Mutating a nanobody against a DUF7660 family protein

The target is a DUF7660 family protein from Nostocaceae.

Target sequence: MEEHTVSSRQELAQYIRAMREDLLANPDEWENITLDSYLEALAAYVQDINNLSKNIQIQLDTEQPSWQLFADLLAGAAIYE

Starting nanobody sequence: QVQLQESGGGLVQAGGSLRLSCAASGQTRGIDAIGWFRQAPGKEREFVALILRRSGSTYYADSVQGRFTISRDNAETTVYLQMNSLKPEDTAVYYCAAYDAGYRTGRNEWRYWGQGTQVTVSS

This is the structural model for those sequences.
């Protein structure tokens, strides 16, 4: 999946559409291909992303998210198991 | 099991540039990020930069923001750290690491590490 800077509501919508196209074209690259499994993984990933920030002591503001953070969470959930 | 091998370290003058490489091999399932850390003598290891595997988003420590760039090749088997405007305080052993993430396995940690490559920045 090509790297994209996501800095607006409109760019996030475009990113999500690109994710759908990627799922259709490359389903074997996704771990979570059903709505049920994707939502389970997404909830877990959203909860667990704080562990990454703690481990590196980087200030990732998970309580005031950027549009890019939303894109990162949605993308990560595709492969999070 | 993921194996990581760093290369590209060396001696460079202050203000100079250096590019480190991290070659990843083995099973990458469950790896959510590749990153760089560094450790100067007598100091604790500190985070430098990471790239998220799926989105490709990059994050940097404040001390290197604007000077260092993390990237990866098209095959996504090699991760690079381009270090520009180097300072003597950047002198350290640089380590590549892989973040193992998974809610079913309970893993959420920087589990795999390379052996490190020395970077020395002289005044």
């Amino acid at each position: 999946m090509e790297e994209h800077t996501v800095s607006s509501r409109q760019e996030l919508a475009q990113y999500i559409r690109a994710m759908r196209e990627d799922l259709l074209a490359n389903p074997d690259e996704w771990e979570n291909i059903t709505l049920d499994s994707y939502l389970e993984a997404l909830a877990a990933y959203v909860q667990d992303i704080n562990n990454l920030s703690k481990n590196i002591q980087i200030q990732l503001d998970t309580e005031q998210p950027s549009w890019q953070l939303f894109a990162d969470l949605l993308a990560g959930a595709a492969i999070y198991e | 099991q993921v194996q990581l091998q760093e290369s590209g370290g060396g001696l460079v003058q202050a203000g100079g540039s250096l590019r480190l490489s991290c070659a990843a091999s083995g099973q990458t399932r469950g790896i959510d990020a590749i990153g760089w850390f560094r450790q100067a003598p007598g100091k604790e290891r500190e985070f430098v930069a990471l790239i998220l595997r799926r989105s490709g988003s990059t994050y940097y420590a404040d001390s290197v923001q604007g000077r260092f760039t993390i990237s990866r090749d098209n095959a996504e088997t090699t991760v690079y750290l381009q270090m520009n405007s180097l300072k003597p305080e950047d002198t350290a052993v640089y380590y590549c690491a892989a973040y193992d993430a998974g809610y079913r396995t309970g893993r959420n940690e920087w589990r795999y590490w390379g052996q490190g490559t020395q970077v020395t920045v002289s005044s």

All structures and binding effects here are computed estimates that only experiments could confirm.

In the starting binder, our first baseline, Leu52 rests against target Asp72, and Ser57 hydrogen-bonds to target Gln68 and Asp72. Binder Arg54 forms a salt bridge with target Asp22 and touches Trp30, Ala75 and Ile79. Good or bad for binding: p.Leu52Phe/p.Arg54Met/p.Ser57Gln?

Result: Bad, by prediction. Phe52 moves to target Ile56 and Ile58, Met54 trades the salt bridge for contact with target Ala78, and Gln57 bonds to target Gln68 alone. The new packing may not repay the lost polar contacts.

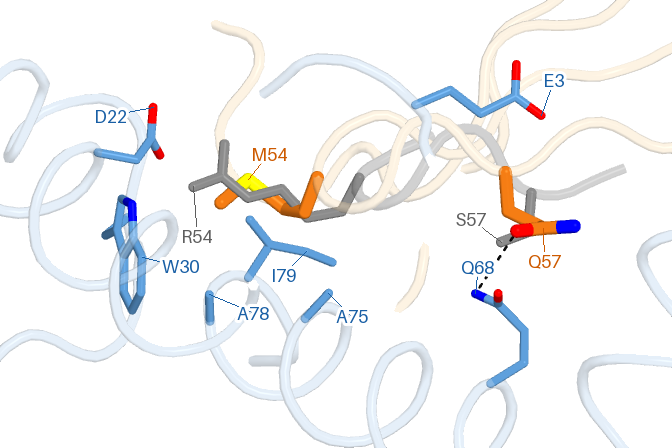
Mutations p.Arg54Met/p.Ser57Gln near target Asp22, Trp30 and Gln68, with old side chains gray, new ones orange and target residues blue. Throughout, dashed lines are the polar contacts of just the one model drawn; the text goes by what most predictions agree on, which may be fewer bonds.

Binder Asp32 hydrogen-bonds to target Tyr45, while Leu52 and Arg54 sit as before. Is complex formation favoured or disfavoured by p.Asp32Leu/p.Leu52Phe/p.Arg54Met?

Result: Favoured in the model, and this becomes the baseline. Leu32 meets target Ile79 and Tyr80, Phe52 covers target Ile56 and Ile58, and Met54 lies against target Trp30, Ala75 and Ile79. Hydrophobic side chains probably suit these largely nonpolar patches better than charged ones.

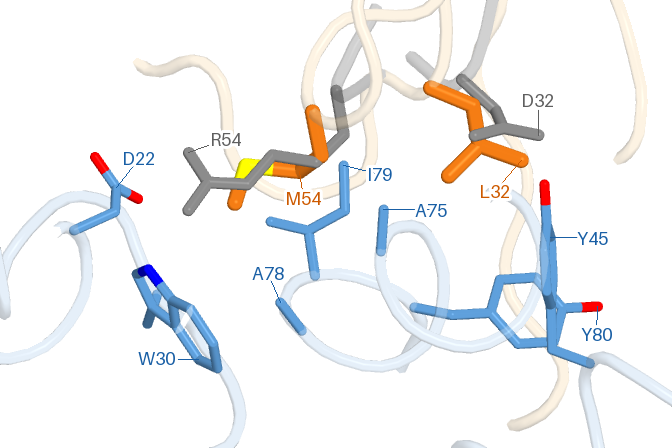
Mutations p.Asp32Leu/p.Arg54Met with target Trp30, Tyr45, Ile79 and Tyr80.

Binder Ile31 grazes target Ile79, Phe52 covers target Ile56 and Ile58, and Gly102 skims target Tyr80 and Glu81. Would ordering p.Ile31Arg/p.Phe52Trp/p.Gly102Leu give me a better binder than I have now?

Result: No, a far worse one is predicted. The complex cannot be placed reliably, so there are no contacts to explain why.

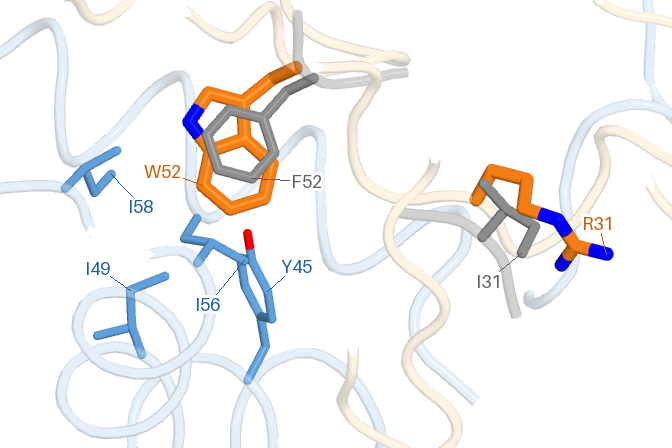
Mutations p.Ile31Arg/p.Phe52Trp with target Tyr45, Ile56 and Ile58.

Binder Ser55 lightly brushes target Tyr15, Asp72 and Ala75, and binder Thr105 has no consistent partner. Could p.Ser55Thr/p.Thr105Ser give a tighter hold on the target?

Result: No, the modelled hold is much looser. Thr55 hydrogen-bonds to target Asp72 and the His4 backbone, and Ser105 just reaches target Glu81. Elsewhere, binder Arg29 loses target Glu81 and binder Leu32 loses target Tyr80, so extra bulk at 55 may disturb the wider fit.

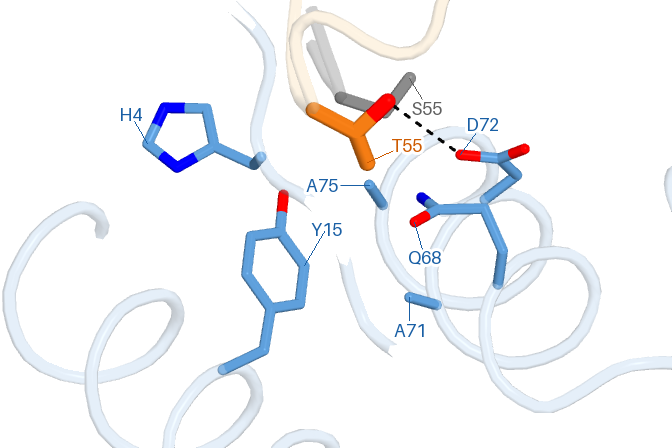
Mutation p.Ser55Thr with target His4, Tyr15 and Asp72.

Binder Arg53 touches target Ile79 and hydrogen-bonds to the Glu29 backbone. Binder Tyr59 leans on target Ile58, and Gly102 skims the target's C-terminus. Does p.Arg53Ile/p.Tyr59Leu/p.Gly102Arg bring stronger binding than the baseline?

Result: No, predicted binding weakens. Arg102 reaches target Glu81, but the binder shifts and neither Ile53 nor Leu59 keeps a lasting contact, perhaps because both are too short.

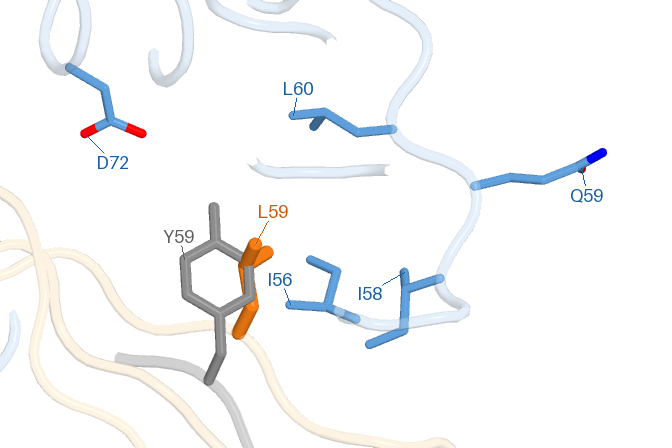
Mutation p.Tyr59Leu with target Ile56, Ile58 and Leu60.

Tyr103, in the binder's CDR3 loop, nestles among target Glu40, Ala41, Ala44, Tyr80 and Glu81. Good or bad for binding: p.Tyr103Phe?

Result: Bad, the calculation says. Phe103 keeps the same neighbours and adds a backbone hydrogen bond to target Glu81, although binder Asp100 now sits near that like charge. Only a hydroxyl is removed, which suggests that these partly acidic surroundings prefer a ring with a polar tip.

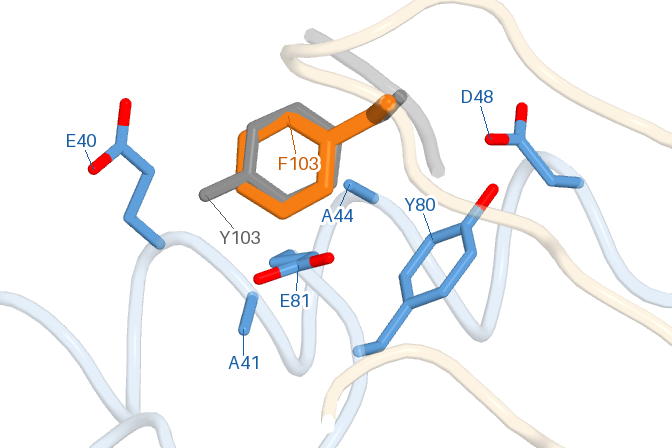
Mutation p.Tyr103Phe with target Glu40, Ala44, Tyr80 and Glu81.

Binder Ala33, in CDR1, makes no regular contact, while Tyr59 in CDR2 touches target Ile58. Is complex formation favoured or disfavoured by p.Ala33Met/p.Tyr59Phe?

Result: Strongly disfavoured, as modelled. Phe59 retains target Ile58 and Met33 reaches target Leu52 and Ile56, but binder Arg29 and Leu32 let go of target Glu81 and Tyr80. The methionine may be crowding its own loop out of position.

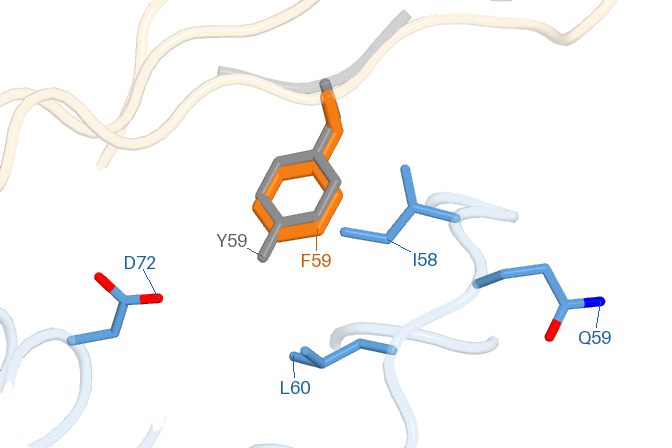
Mutation p.Tyr59Phe with target Ile58, Leu60 and Asp72.

Binder Arg53 spans target Ile79 and the Glu29 backbone. Would ordering p.Arg53Lys give me a better binder?

Result: No, a worse binder is expected. Lys53 forms a salt bridge with target Glu29 but leaves Ile79, and binder Arg29 loses target Glu81. Positive charge alone seems insufficient, and arginine's broad, flat tip may supply useful packing.

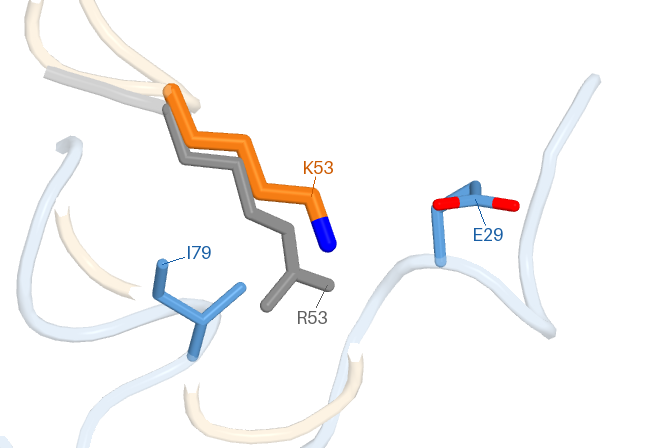
Mutation p.Arg53Lys with target Glu29 and Ile79.

Binder Arg29 forms salt bridges with target Glu31 and Glu81. Binder Gly30 and Thr58 only graze target Glu81 and Glu3, respectively. Could p.Arg29Phe/p.Gly30Leu/p.Thr58Lys tighten the hold?

Result: No, the predicted hold is far looser. Lys58 pairs with target Glu3, but Phe29 hardly reaches target Ile79 and Leu30 finds no partner. Bulky hydrophobic groups may be a poor match for this acidic edge, or the loop may need glycine's flexibility.

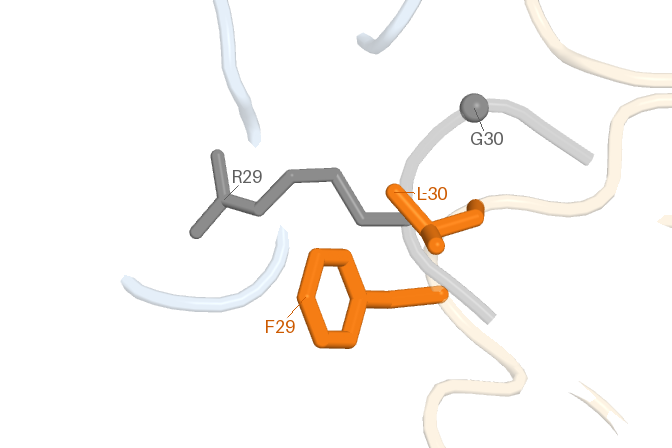
Mutations p.Arg29Phe/p.Gly30Leu, with the old binder laid onto the new pose.

Binder Tyr59 rests on target Ile58. Does p.Tyr59Trp produce stronger binding than the baseline?

Result: No, computed binding is about the same, and Tyr59 stays. Trp59 keeps target Ile58 and spreads onto target Met1, Glu2, Gln59 and Leu60. There appears to be room for a larger ring, but touching a possibly mobile chain end may be worth little.

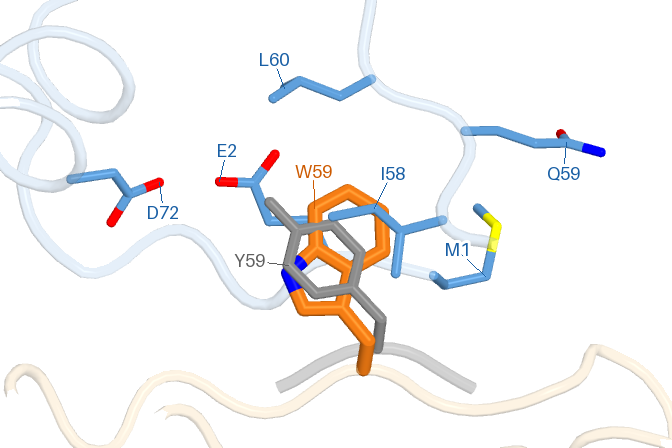
Mutation p.Tyr59Trp with target Met1, Glu2, Ile58 and Leu60.

Binder Phe52 covers target Ile56 and Ile58, while binder Ala101 scarcely meets target Leu52 and Tyr80. Good or bad for binding: p.Phe52Leu/p.Ala101Leu?

Result: Very bad, by prediction. Leu101 contacts target Leu52, Ile79 and Tyr80, but binder Leu32 loses that tyrosine, and binder Leu52 returns to target Asp72. Both the missing aromatic ring and competition for space could contribute.

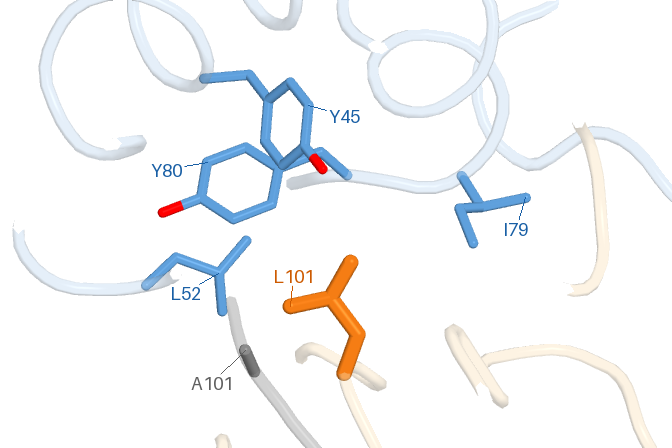
Mutation p.Ala101Leu with target Leu52, Ile79 and Tyr80.

Ser57, in the binder's CDR2, hydrogen-bonds to target Asp72. Is complex formation favoured or disfavoured by p.Ser57Gln?

Result: Favoured in the model, so Gln57 joins the baseline. It bonds to target Gln68 and touches Glu3, while binder Met54 gains a backbone hydrogen bond with target Met1. Glutamine's longer reach probably helps engage the target's N-terminus. This design differs from the first one tried only by p.Asp32Leu, which points to a benefit from Leu32 in this setting.

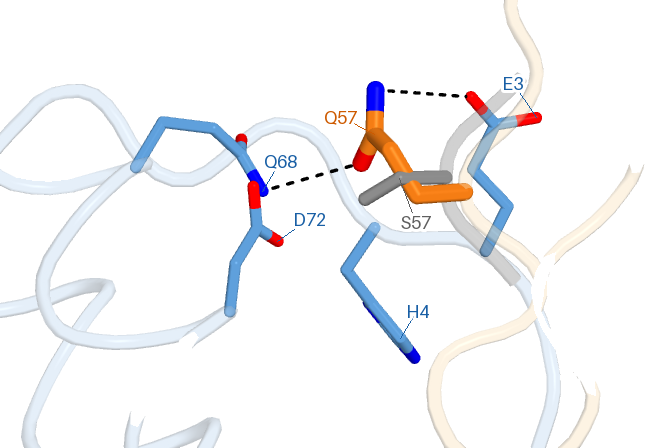
Mutation p.Ser57Gln with target Glu3, Gln68 and Asp72.

Binder Arg53 now touches just target Ile79. Binder Gly102 skims target Tyr80 and Glu81, which binder Tyr103 contacts along with target Glu40, Ala41 and Ala44. Would ordering p.Arg53Glu/p.Gly102Asn/p.Tyr103Arg give me a better binder?

Result: No, a much worse one is predicted. Asn102 bonds to target Glu81 and Arg103 pairs with target Glu40, but Glu53 disengages. The new polar links apparently cannot replace the lost packing, and a glutamate may be unwelcome beside such an acidic target.

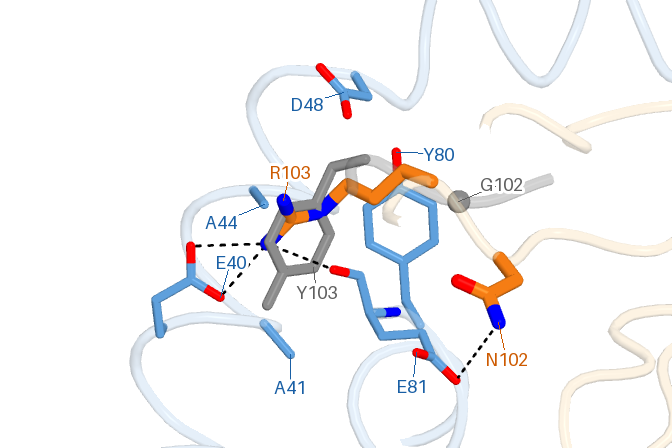
Mutations p.Gly102Asn/p.Tyr103Arg with target Glu40, Tyr80 and Glu81.

Binder Arg53 leans on target Ile79, and binder Gln57 links target Glu3 and Gln68. Could p.Arg53Met/p.Gln57Lys give a tighter hold?

Result: No, the computed hold is far looser. Met53 has no stable partner, Lys57 only brushes its neighbours, and binder Met54 loses its bond to target Met1. Either mutation could be responsible, since each gives up contacts without a firm replacement.

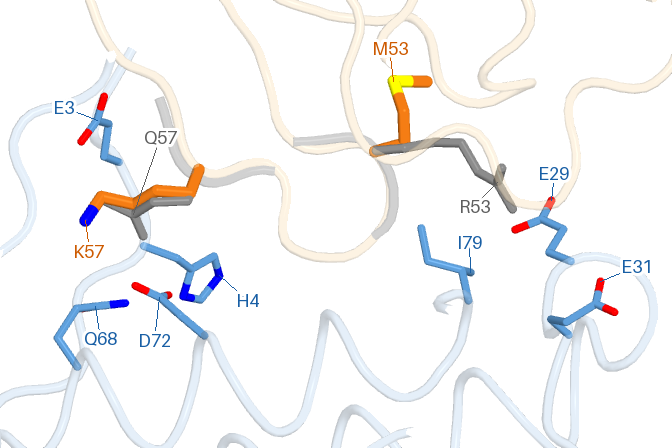
Mutations p.Arg53Met/p.Gln57Lys with target Glu3, Gln68 and Ile79.

Binder Gln57 lies against target Glu3 while hydrogen-bonding to Gln68. Does p.Gln57Tyr strengthen binding over the baseline?

Result: No, predicted binding weakens sharply. Tyr57 rests on target Thr5 and Gln68 without that hydrogen bond, and binder Met54 loses its bond to target Met1 and its contact with Ala78. A rigid ring probably cannot follow the path of the flexible glutamine.

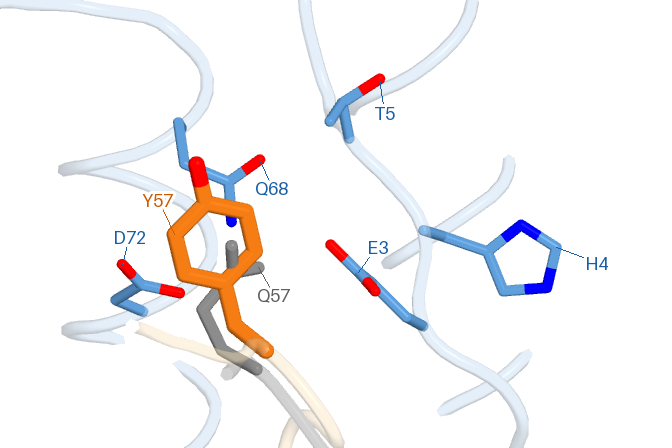
Mutation p.Gln57Tyr with target Glu3, Thr5 and Gln68.

Binder Tyr103 sits between the target's Glu40 helix and its C-terminus. Binder Asn108 touches target Leu52 and hydrogen-bonds to Asn55. Good or bad for binding: p.Tyr103Phe/p.Asn108Ile?

Result: Very bad in the model, with no dependable structure to inspect. Phe103 is already unfavourable alone, and isoleucine's side chain cannot hydrogen-bond, but any mechanism is a guess.

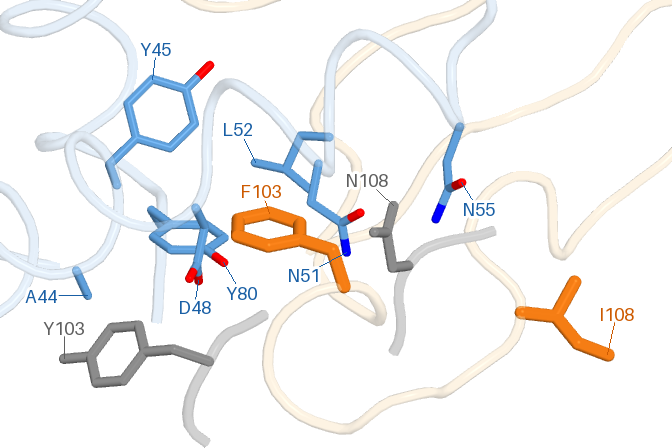
Mutations p.Tyr103Phe/p.Asn108Ile laid onto the earlier design's pose, with target Ala44, Leu52 and Asn55.

Binder Gly102 lies lightly against target Tyr80 and Glu81, while neighbouring Tyr103 also reaches target Glu40, Ala41 and Ala44. Is complex formation favoured or disfavoured by p.Gly102Ala/p.Tyr103Gly?

Result: Disfavoured, by prediction. Both new residues merely graze the target's C-terminus. Removing the ring likely leaves its site unfilled.

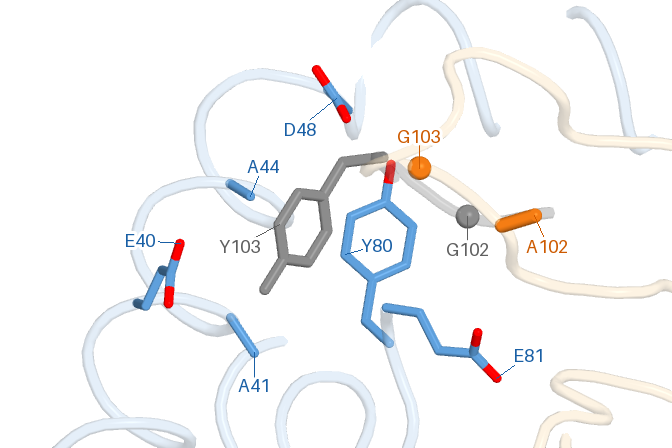
Mutations p.Gly102Ala/p.Tyr103Gly with target Glu40, Ala44 and Tyr80.

Binder Arg29 makes salt bridges to target Glu31 and Glu81, while binder Asp100 has no lasting target contact. Would ordering p.Arg29Ser/p.Asp100Glu give me a better binder?

Result: Yes, a better binder is predicted, and both mutations enter the baseline. Ser29 hydrogen-bonds to target Glu81, and Glu100 remains unpartnered. Binder Tyr99 and Asn108 gain bonds to the backbones of target Leu52 and Asn51, and binder Thr58 settles against target Glu3. The salt bridges seem dispensable, and the binder may seat better overall, though neither mutation can be credited alone.

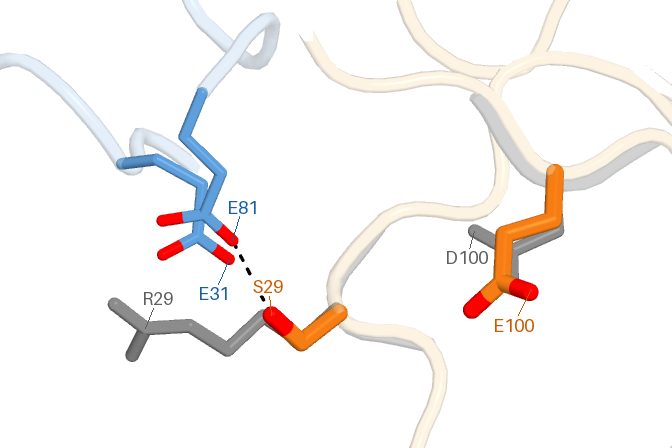
Mutations p.Arg29Ser/p.Asp100Glu with target Glu31 and Glu81.

Binder Ser55 makes glancing contact with the target's N-terminus, Tyr15 and Ala75. Could p.Ser55Lys tighten the hold?

Result: No, the modelled hold is much looser. Lys55 presses against target Tyr15, Met19 and Ala75, while binder Met54, Gln57 and Thr58 lose links to target Met1 and Glu3. As in the design carrying Thr55, a larger residue seems to disrupt the surrounding fit.

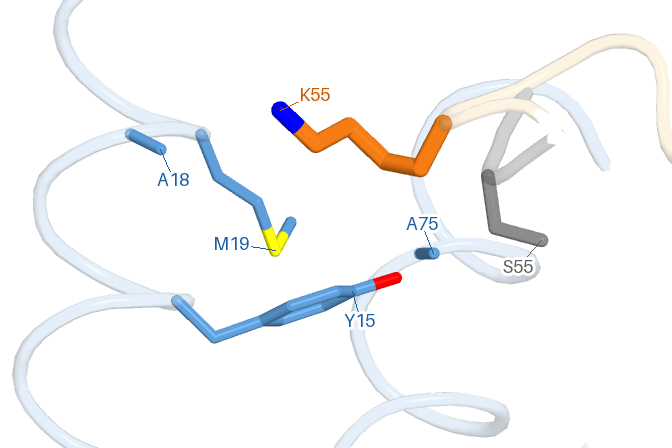
Mutation p.Ser55Lys with target Tyr15, Met19 and Ala75.

The best design overall is p.Arg29Ser/p.Asp32Leu/p.Leu52Phe/p.Arg54Met/p.Ser57Gln/p.Asp100Glu. It is predicted to bind far better than the starting nanobody, with a confidently modelled interface.

Final sequence: QVQLQESGGGLVQAGGSLRLSCAASGQTSGILAIGWFRQAPGKEREFVALIFRMSGQTYYADSVQGRFTISRDNAETTVYLQMNSLKPEDTAVYYCAAYEAGYRTGRNEWRYWGQGTQVTVSS

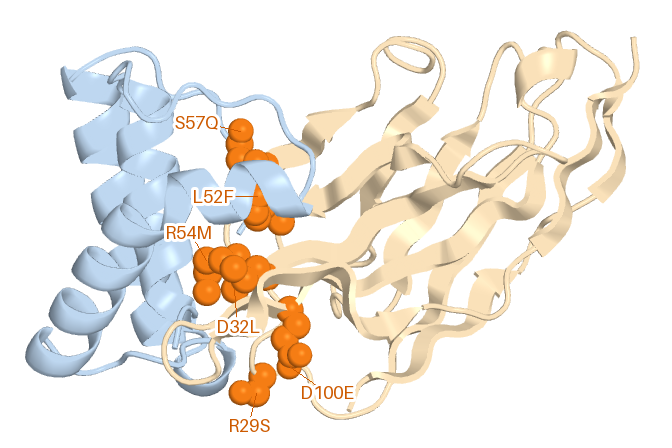
The final complex, with the target pale blue, the binder pale orange and side chains that differ from the start as orange spheres.

For this target, the predictions favour hydrophobic packing from CDR1 and CDR2. Binder Leu32 covers target Ile79 and Tyr80, binder Leu50 and Phe52 cover target Ile56 and Ile58, and binder Met54 lies across target Trp30, Ala75, Ala78 and Ile79. Binder position 53 does best with arginine against target Ile79, and position 59 accepts tyrosine or tryptophan. In CDR3, every design replacing Tyr103 fares worse, even with phenylalanine.

Around that packing, they favour mostly neutral hydrogen-bonding residues on the binder: Ser29 at target Glu81, Gln57 and Thr58 beside target Glu3, and Asn108 at target Asn51 and Asn55. Binder Tyr99 and Trp110 on target Ile56, and binder Arg104 pairing with target Glu40, also carry the modelled interface, though none is varied here.

The predictions argue against enlarging binder Ser55, placing tyrosine or lysine at 57, and adding positive charge simply because the target is acidic. Extra bulk at binder positions 33, 101 and 102 is also suspect, although it is only tried alongside other mutations. A new contact tends not to pay when established ones come loose elsewhere.